Interviewer: The target is a lipocalin-like domain-containing protein from Massilia.

Target sequence: MTAPVIATLALAALPAWADAPADYEQAVVGKWRLTAALDGADVTSLDEKEAQRLVGRVFTIRRDAITFGDRKCGPSEFEAESVEPRMFVREQFHADAAKLHLPSPVTVVDLSCTSVFIKNAVTLVIAWKGWFFDAVRVKR

Starting minibinder: SEARRRFREEVAAFLRERGLSLAPFDRFLKNASKGFGDEPEGEKTRAFEKFARRFPAQLEENPAFAREFAAPQ

Co-folded model of the target and the binder:
């Protein structure tokens, strides 16, 4: 008597967004105004007052460069990954995701001098100098 | 940067004394230092010193954090 073998279909539901870095390049390229200093990580060069003074400034992400004030970095490969935000933020930044209000899962795009989390089409969370900032897309 | 390299060496020695893995720390260090770039060395040193002072207590007080370093790599 042979028992039936249950064939387990491996779900090929790979995150399509993880296999198409150029698509995420379009999603994060642009100008982004910082609207809130959300929280600081365990390693940071900013205290809360210094982080709050950055609110209102514009983070510019281009294919060839990232600029913020006098700082310029790049270029970047725009490597994207879909992650569970609570675990990722704790493991990769030693920080607490509670105040970041990220979707689960969230797309994170690894850039040269920053990482950005895609909240939606017009909002990012930007990691900078050990702080996390909400940022909204600036038109023009 | 020199501050990042020295900080890494200090943590590596601490982890090695306890038989803990450095690899999870290297991933953390890469991400945590984003935006530091051309910061003056003094600013980088202060940021890393704040973490270094808390790191032993975090390992002792947070079992989930300690488990990230428990496996040999």
């Amino acid at each position: 008597m042979t028992a039936p073998v249950i064939a387990t279909l491996a779900l090929a539901a790979l995150p399509a967004w993880a296999d198409a870095p150029a698509d995420y390049e379009q999603a994060v390229v642009g100008k982004w105004r910082l609207t809130a200093a959300l929280d600081g990580a365990d390693v940071t060069s900013l205290d809360e007052k210094e982080a709050q003074r950055l609110v209102g400034r514009v983070f510019t992400i281009r294919r060839d460069a990232i600029t913020f004030g006098d700082r310029k970095c790049g270029p970047s490969e725009f490597e994207a990954e879909s992650v569970e935000p609570r675990m990722f933020v704790r493991e990769q930044f030693h920080a607490d995701a509670a105040k970041l209000h990220l979707p689960s899962p969230v797309t994170v795009v690894d850039l040269s001098c920053t990482s950005v989390f895609i909240k939606n089409a017009v909002t990012l969370v930007i990691a900078w100098k050990g702080w996390f900032f909400d940022a909204v897309r600036v038109k023009r | 940067s020199e501050a990042r390299r020295r900080f890494r060496e200090e943590v590596a020695a601490f982890l090695r004394e306890r038989g803990l893995s450095l690899a999870p720390f290297d991933r953390f260090l890469k991400n945590a230092s984003k935006g530091f770039g051309d910061e003056p060395e003094g600013e980088k040193t202060r940021a890393f010193e704040k973490f270094a002072r808390r790191f032993p207590a975090q390992l002792e007080e947070n079992p989930a954090f300690a488990r990230e370093f428990a496996a040999p790599q």

Designer: All structures and outcomes here are computed predictions, so experiments might show something different.

Interviewer: Tell me whether E39Y, K50Q and E68K together affect how the binder binds the target.

Designer: They seem to: predicted binding weakens, and the starting design remains the running best. Binder Glu39 and Glu68 form salt bridges with target Lys129 and Arg90, respectively, while binder Lys50 has no lasting contact. The candidate cannot be placed reliably on the target. Removing one negative charge and reversing the other plausibly spoils those pairings, though no change is isolated.

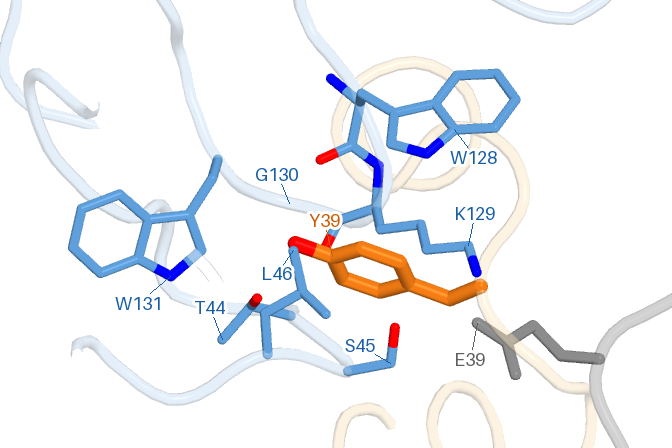
E39Y overlaid on the earlier pose near target Trp128 and Lys129, with the old side chain gray, the new one orange and target residues blue. The close-ups each come from a single predicted structure, whose polar contacts are dashed; the discussion ignores those that don't recur across predictions.

Interviewer: Does the candidate with F28M and D38A gain or lose affinity compared with the running best?

Designer: It gains predicted affinity, and both changes carry forward. In binder helix 2, Phe28 lies against target Val43, Phe93 and His94, whereas Met28 keeps only His94. Binder loop residue 38 just grazes target Arg71 either way. The binder shifts, bringing its Leu29 onto target Val43 and redirecting its Asn31 hydrogen bonding to target Glu91 and His94. That repositioning may underlie the gain.

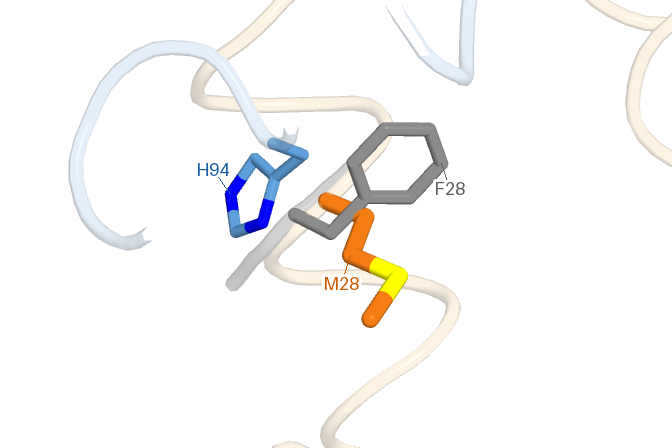
F28M beside target His94, with the old binder overlaid on the new pose.

Interviewer: What is your verdict on A47L: a help, a hindrance, or neither?

Designer: A large help to predicted binding, making this the running best. In binder helix 3, Ala47 rests against target Thr44 and Ser45. Leu47 stays against Ser45 and adds a hydrogen bond to it through its own backbone. The pose moves, and binder Arg27 and Asn31 meet target Gln92 and Phe93. The larger nonpolar side chain may seat the helix better against the target loop.

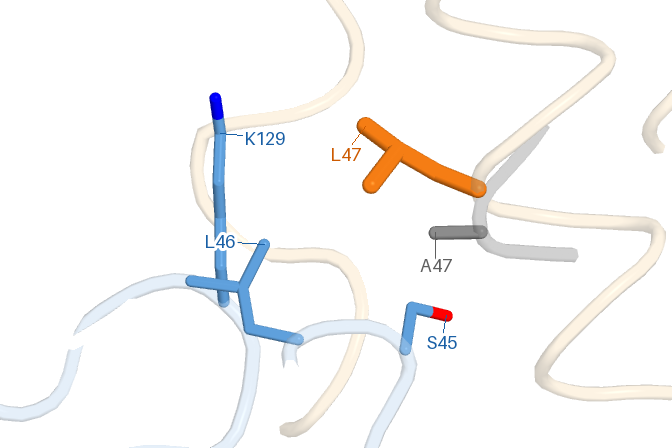
A47L near target Ser45, Leu46 and Lys129, with the old binder overlaid on the new pose.

Interviewer: Do K34R and L47D affect binding?

Designer: They appear to: modelled binding weakens greatly, so neither stays. Lys34, in the binder loop, pairs with target Asp110, lies along Cys113 and Thr114, and hydrogen-bonds to Ser115 and the Lys129 backbone. Arginine keeps the salt bridge but trades those hydrogen bonds for others. Binder Asp47 gains a salt bridge with target Lys129 yet loses the backbone bond to Ser45. Either change could be responsible.

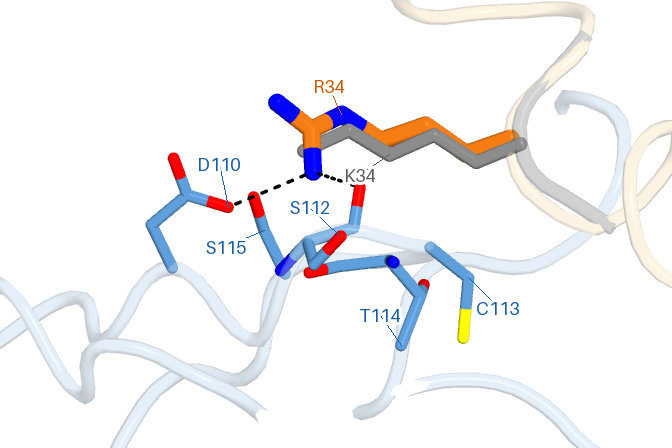
K34R among target Asp110, Ser112, Cys113, Thr114 and Ser115.

Interviewer: Explain whether K34N with F69S gains or loses affinity.

Designer: It loses a great deal of predicted affinity and is set aside. Binder Asn34 bonds to the target backbone at Cys113 and Lys129, but this short, neutral residue cannot form the Asp110 salt bridge. In binder helix 4, Ser69 gives up the contact that the phenylalanine ring makes with target His94. The pose shifts, and both losses may contribute.

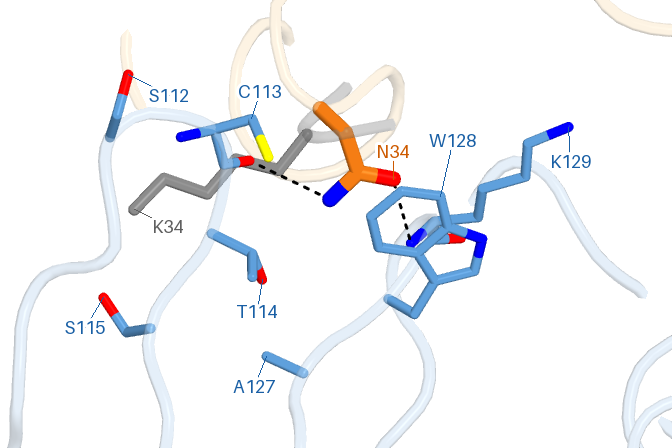
K34N near target Cys113, Trp128 and Lys129.

Interviewer: Are F36Q and F51Y a help, a hindrance, or neither?

Designer: A major hindrance in the prediction, so the running best stands. Binder Phe36 rests on target Ser45 and Lys129, while glutamine offers only a hydrogen bond to Ser45. At binder position 51, tyrosine extends the contact from target Val43 to Thr44 and Ser45, but binder Leu47 and Lys50 lose their bonds to Ser45. The new polar groups may disturb the fit around that serine.

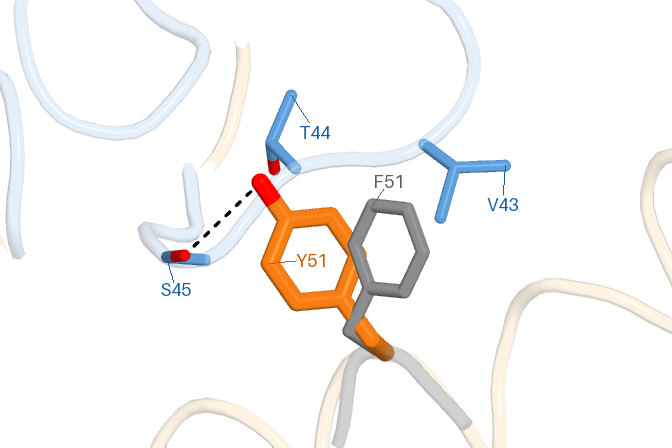
F51Y beside target Val43, Thr44 and Ser45.

Interviewer: Tell me whether K34R with G35T affects binding.

Designer: It seems to: predicted binding falls sharply, and both are dropped. In the running best, binder Gly35 skims target Cys113, Trp128 and Lys129, right beside binder Lys34. The candidate has no dependable placement, so its contacts are unknown. Branched threonine may restrict a loop shape that glycine permits, but the arginine could also be at fault.

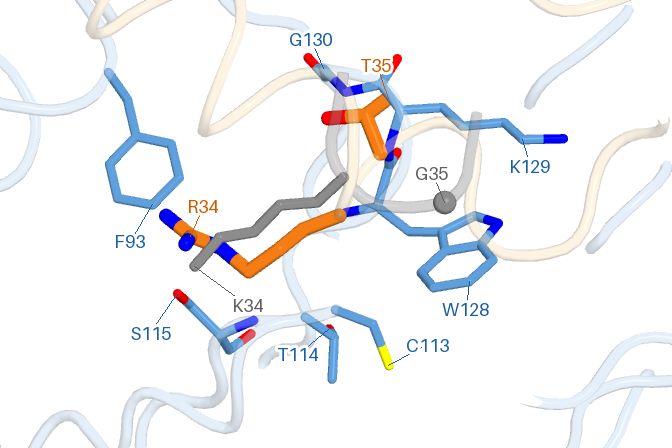
K34R and G35T overlaid on the earlier pose near target Cys113, Trp128 and Lys129.

Interviewer: Does combining A32T, F51I and E68I gain or lose affinity?

Designer: It loses heavily in the model, and nothing carries forward. Beforehand, binder Ala32 sits at the edge of target Lys129 and Gly130, binder Phe51 covers target Val43, and binder Glu68 engages target Arg90 and His94. Afterward, no trustworthy pose emerges. Crowding, a lost ring and a lost charge are all possible causes.

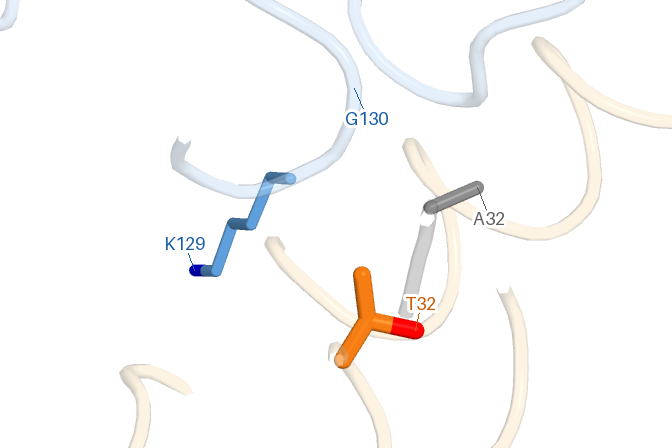
A32T overlaid on the earlier pose beside target Lys129 and Gly130.

Interviewer: Could you give me your verdict on G35R?

Designer: A large hindrance to computed binding, so glycine stays. Where binder Gly35 lies close to target Cys113 and Trp128, arginine reaches to Gln92 and Phe93. The binder moves, and its Arg27 and Asn31 lose their contacts there. I infer that the original arrangement has little room for a side chain at position 35.

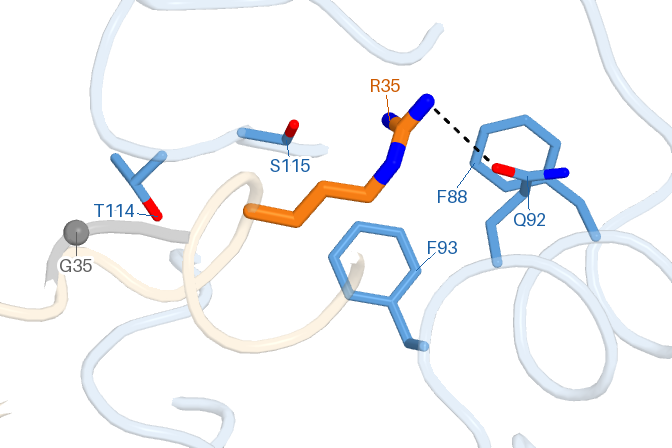
G35R near target Gln92, Phe93 and Thr114, with the old binder overlaid on the new pose.

Interviewer: Do A32L, K34R and A38D make a difference to binding?

Designer: They seem to: expected binding is much weaker, and none is kept. Binder Leu32 only brushes target Val43, instead of Lys129 and Gly130. Binder Arg34 still pairs with target Asp110 but lacks the backbone bond to Lys129. Binder Asp38 turns simple packing against target Arg71 into a salt bridge, while binder Arg46 loses its bridge to target Glu50. A new charge pair evidently guarantees no overall gain.

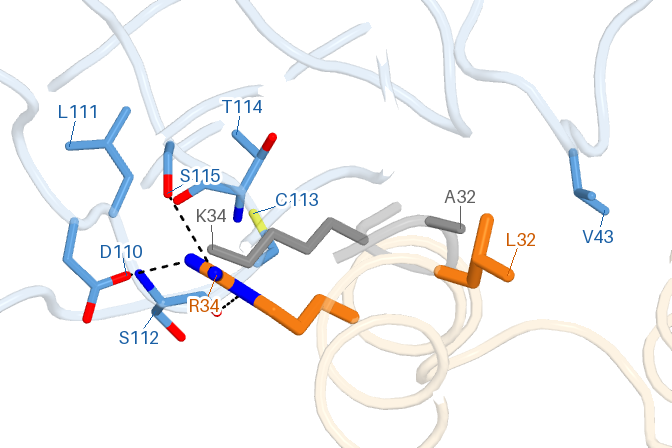
K34R and A32L with target Val43, Asp110 and Ser112 through Ser115.

Interviewer: Explain whether R27L gains or loses affinity.

Designer: Predicted affinity drops steeply, so arginine remains. At this position in binder helix 2, both side chains lie against target Gln92. The contacts don't explain the loss.

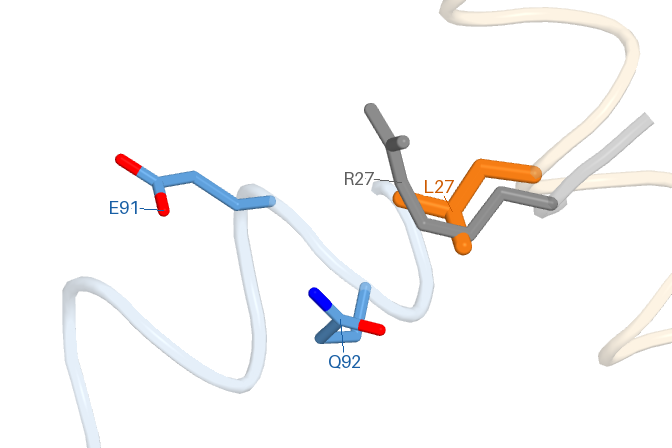
R27L beside target Glu91 and Gln92.

Interviewer: Is K34F a help, a hindrance, or neither?

Designer: A severe hindrance to predicted binding, and lysine is retained. Binder Phe34 fits against target Phe93, Cys113, Thr114 and Ser115 and preserves the backbone bond to Lys129. It cannot supply the salt bridge to target Asp110 or the hydrogen bond to Ser115. Since this change comes alone, it suggests that extra packing cannot replace lysine's charged tip.

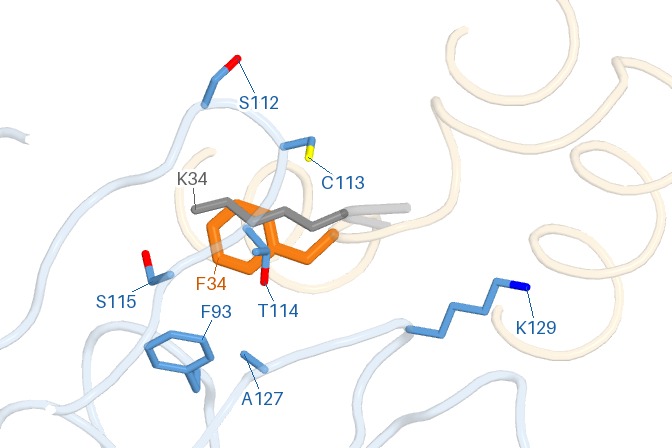
K34F among target Phe93, Cys113, Thr114, Ser115 and Lys129.

Interviewer: Tell me whether F14Y, N31Q and F48Y affect binding.

Designer: They seem to: predicted binding improves, and all three join the running best. Binder positions 14 and 48, in helices 1 and 3, have no persistent target contact before or after. Binder Gln31 gives up asparagine's hydrogen bond to the target Gln92 backbone and lies against both Gln92 and Phe93. Binder Lys30 also regains a salt bridge with target Asp110. The longer glutamine may fit better, though the tyrosines could help indirectly.

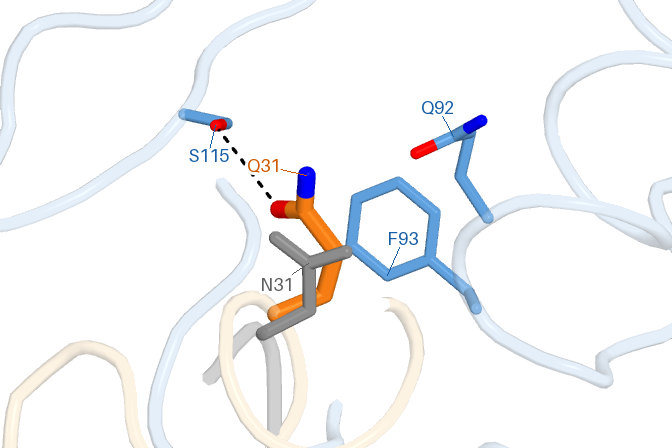
N31Q near target Gln92, Phe93 and Ser115.

Interviewer: Does F36Q with E68R gain or lose affinity?

Designer: It suffers a large predicted loss, so both are discarded. Glutamine removes the binder ring lying on target Ser45 and Lys129. Arginine puts a positive charge where binder Glu68 pairs with target Arg90 and bonds to His94. Repulsion and lost packing are reasonable guesses, but the candidate's pose is too uncertain to show either.

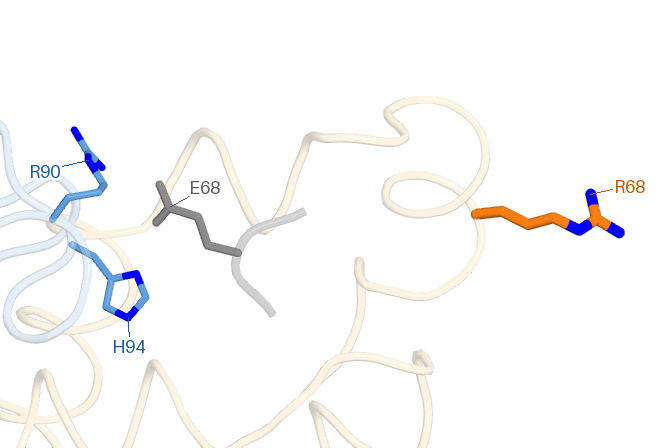
E68R overlaid on the earlier pose beside target Arg90 and His94.

Interviewer: What is your verdict on G35V with A38Q?

Designer: A strong hindrance in the model, leaving the running best unchanged. By now, binder Gly35 shares a backbone hydrogen bond with target Cys113. Valine instead contacts target Val43, Thr44 and Lys129, while binder residue 38 leaves target Cys73 and Trp128 for Arg71. In the shifted pose, binder Lys30 and Lys34 lose their salt bridges to target Asp110. This fits a need for glycine, although Gln38 may contribute.

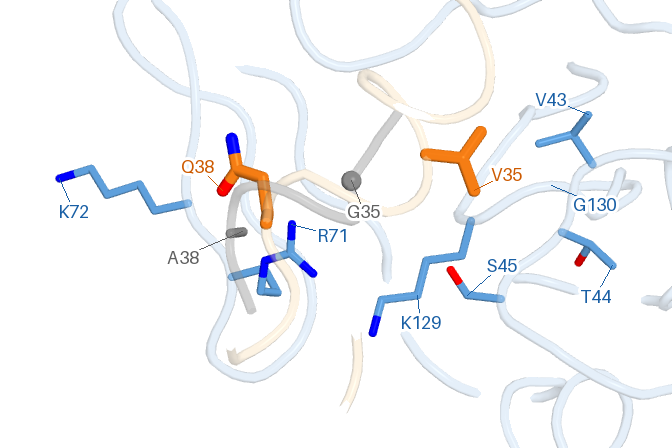
G35V and A38Q near target Val43, Thr44, Arg71 and Lys129, with the old binder overlaid on the new pose.

Interviewer: Does A32E affect binding?

Designer: It appears to: computed binding weakens greatly, so alanine stays. Binder Ala32 makes a backbone hydrogen bond with target Gly130. Glutamate adds contacts with target Thr44, Ser45 and Lys129, but binder Lys34 loses its bonds to the target backbone at Ser112 and Lys129, and binder Lys30 loses target Asp110. The larger, charged side chain seems to make contacts at its neighbours' expense.

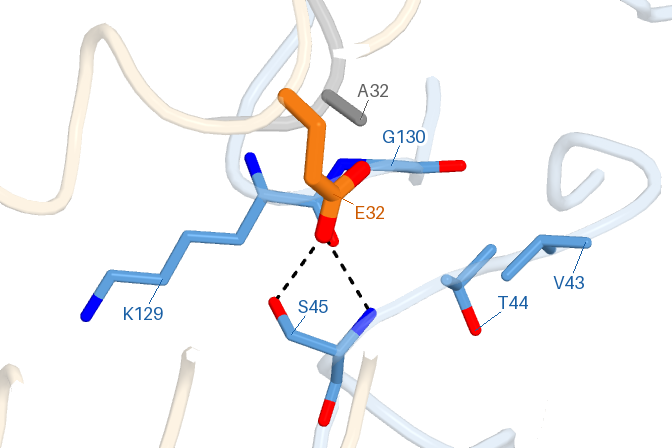
A32E among target Thr44, Ser45, Lys129 and Gly130.

Interviewer: Which design is best overall?

Designer: The one carrying F14Y, F28M, N31Q, D38A, A47L and F48Y. It is predicted to bind far better than the start, with a confidently modelled interface.

Its sequence: SEARRRFREEVAAYLRERGLSLAPFDRMLKQASKGFGAEPEGEKTRLYEKFARRFPAQLEENPAFAREFAAPQ

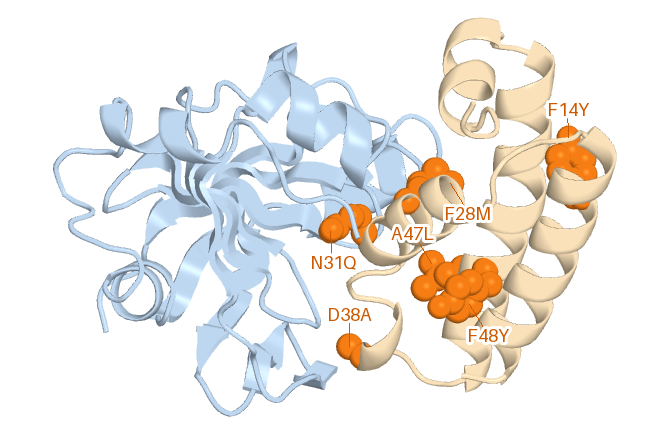
The final complex, with the target pale blue, the binder pale orange and side chains that differ from the start as orange spheres.

Interviewer: So what does this target want from a binder?

Designer: The predictions favor a binder segment whose backbone lies close against target Cys113, Lys129 and Gly130. On the binder, that means a small Ala32, glycine at 35, and lysine at 34 reaching target Asp110 and Ser115. They also favor leucine at binder position 47 against target Ser45, the clearest single gain, and arginine over leucine at 27, for unclear reasons.

With less certainty, because the changes come in groups, they favor binder phenylalanines at 36, 51 and 69, against target Ser45, Val43 and His94, respectively. The same goes for binder glutamates at 39 and 68 facing target Lys129 and Arg90, and for binder Met28, Gln31 and Ala38 as packing residues.

They argue against adding bulk at binder positions 32 or 35, replacing Lys34, or removing those glutamates' charges. On this surface, a new contact is often predicted to be a poor trade when it displaces existing backbone hydrogen bonds and salt bridges.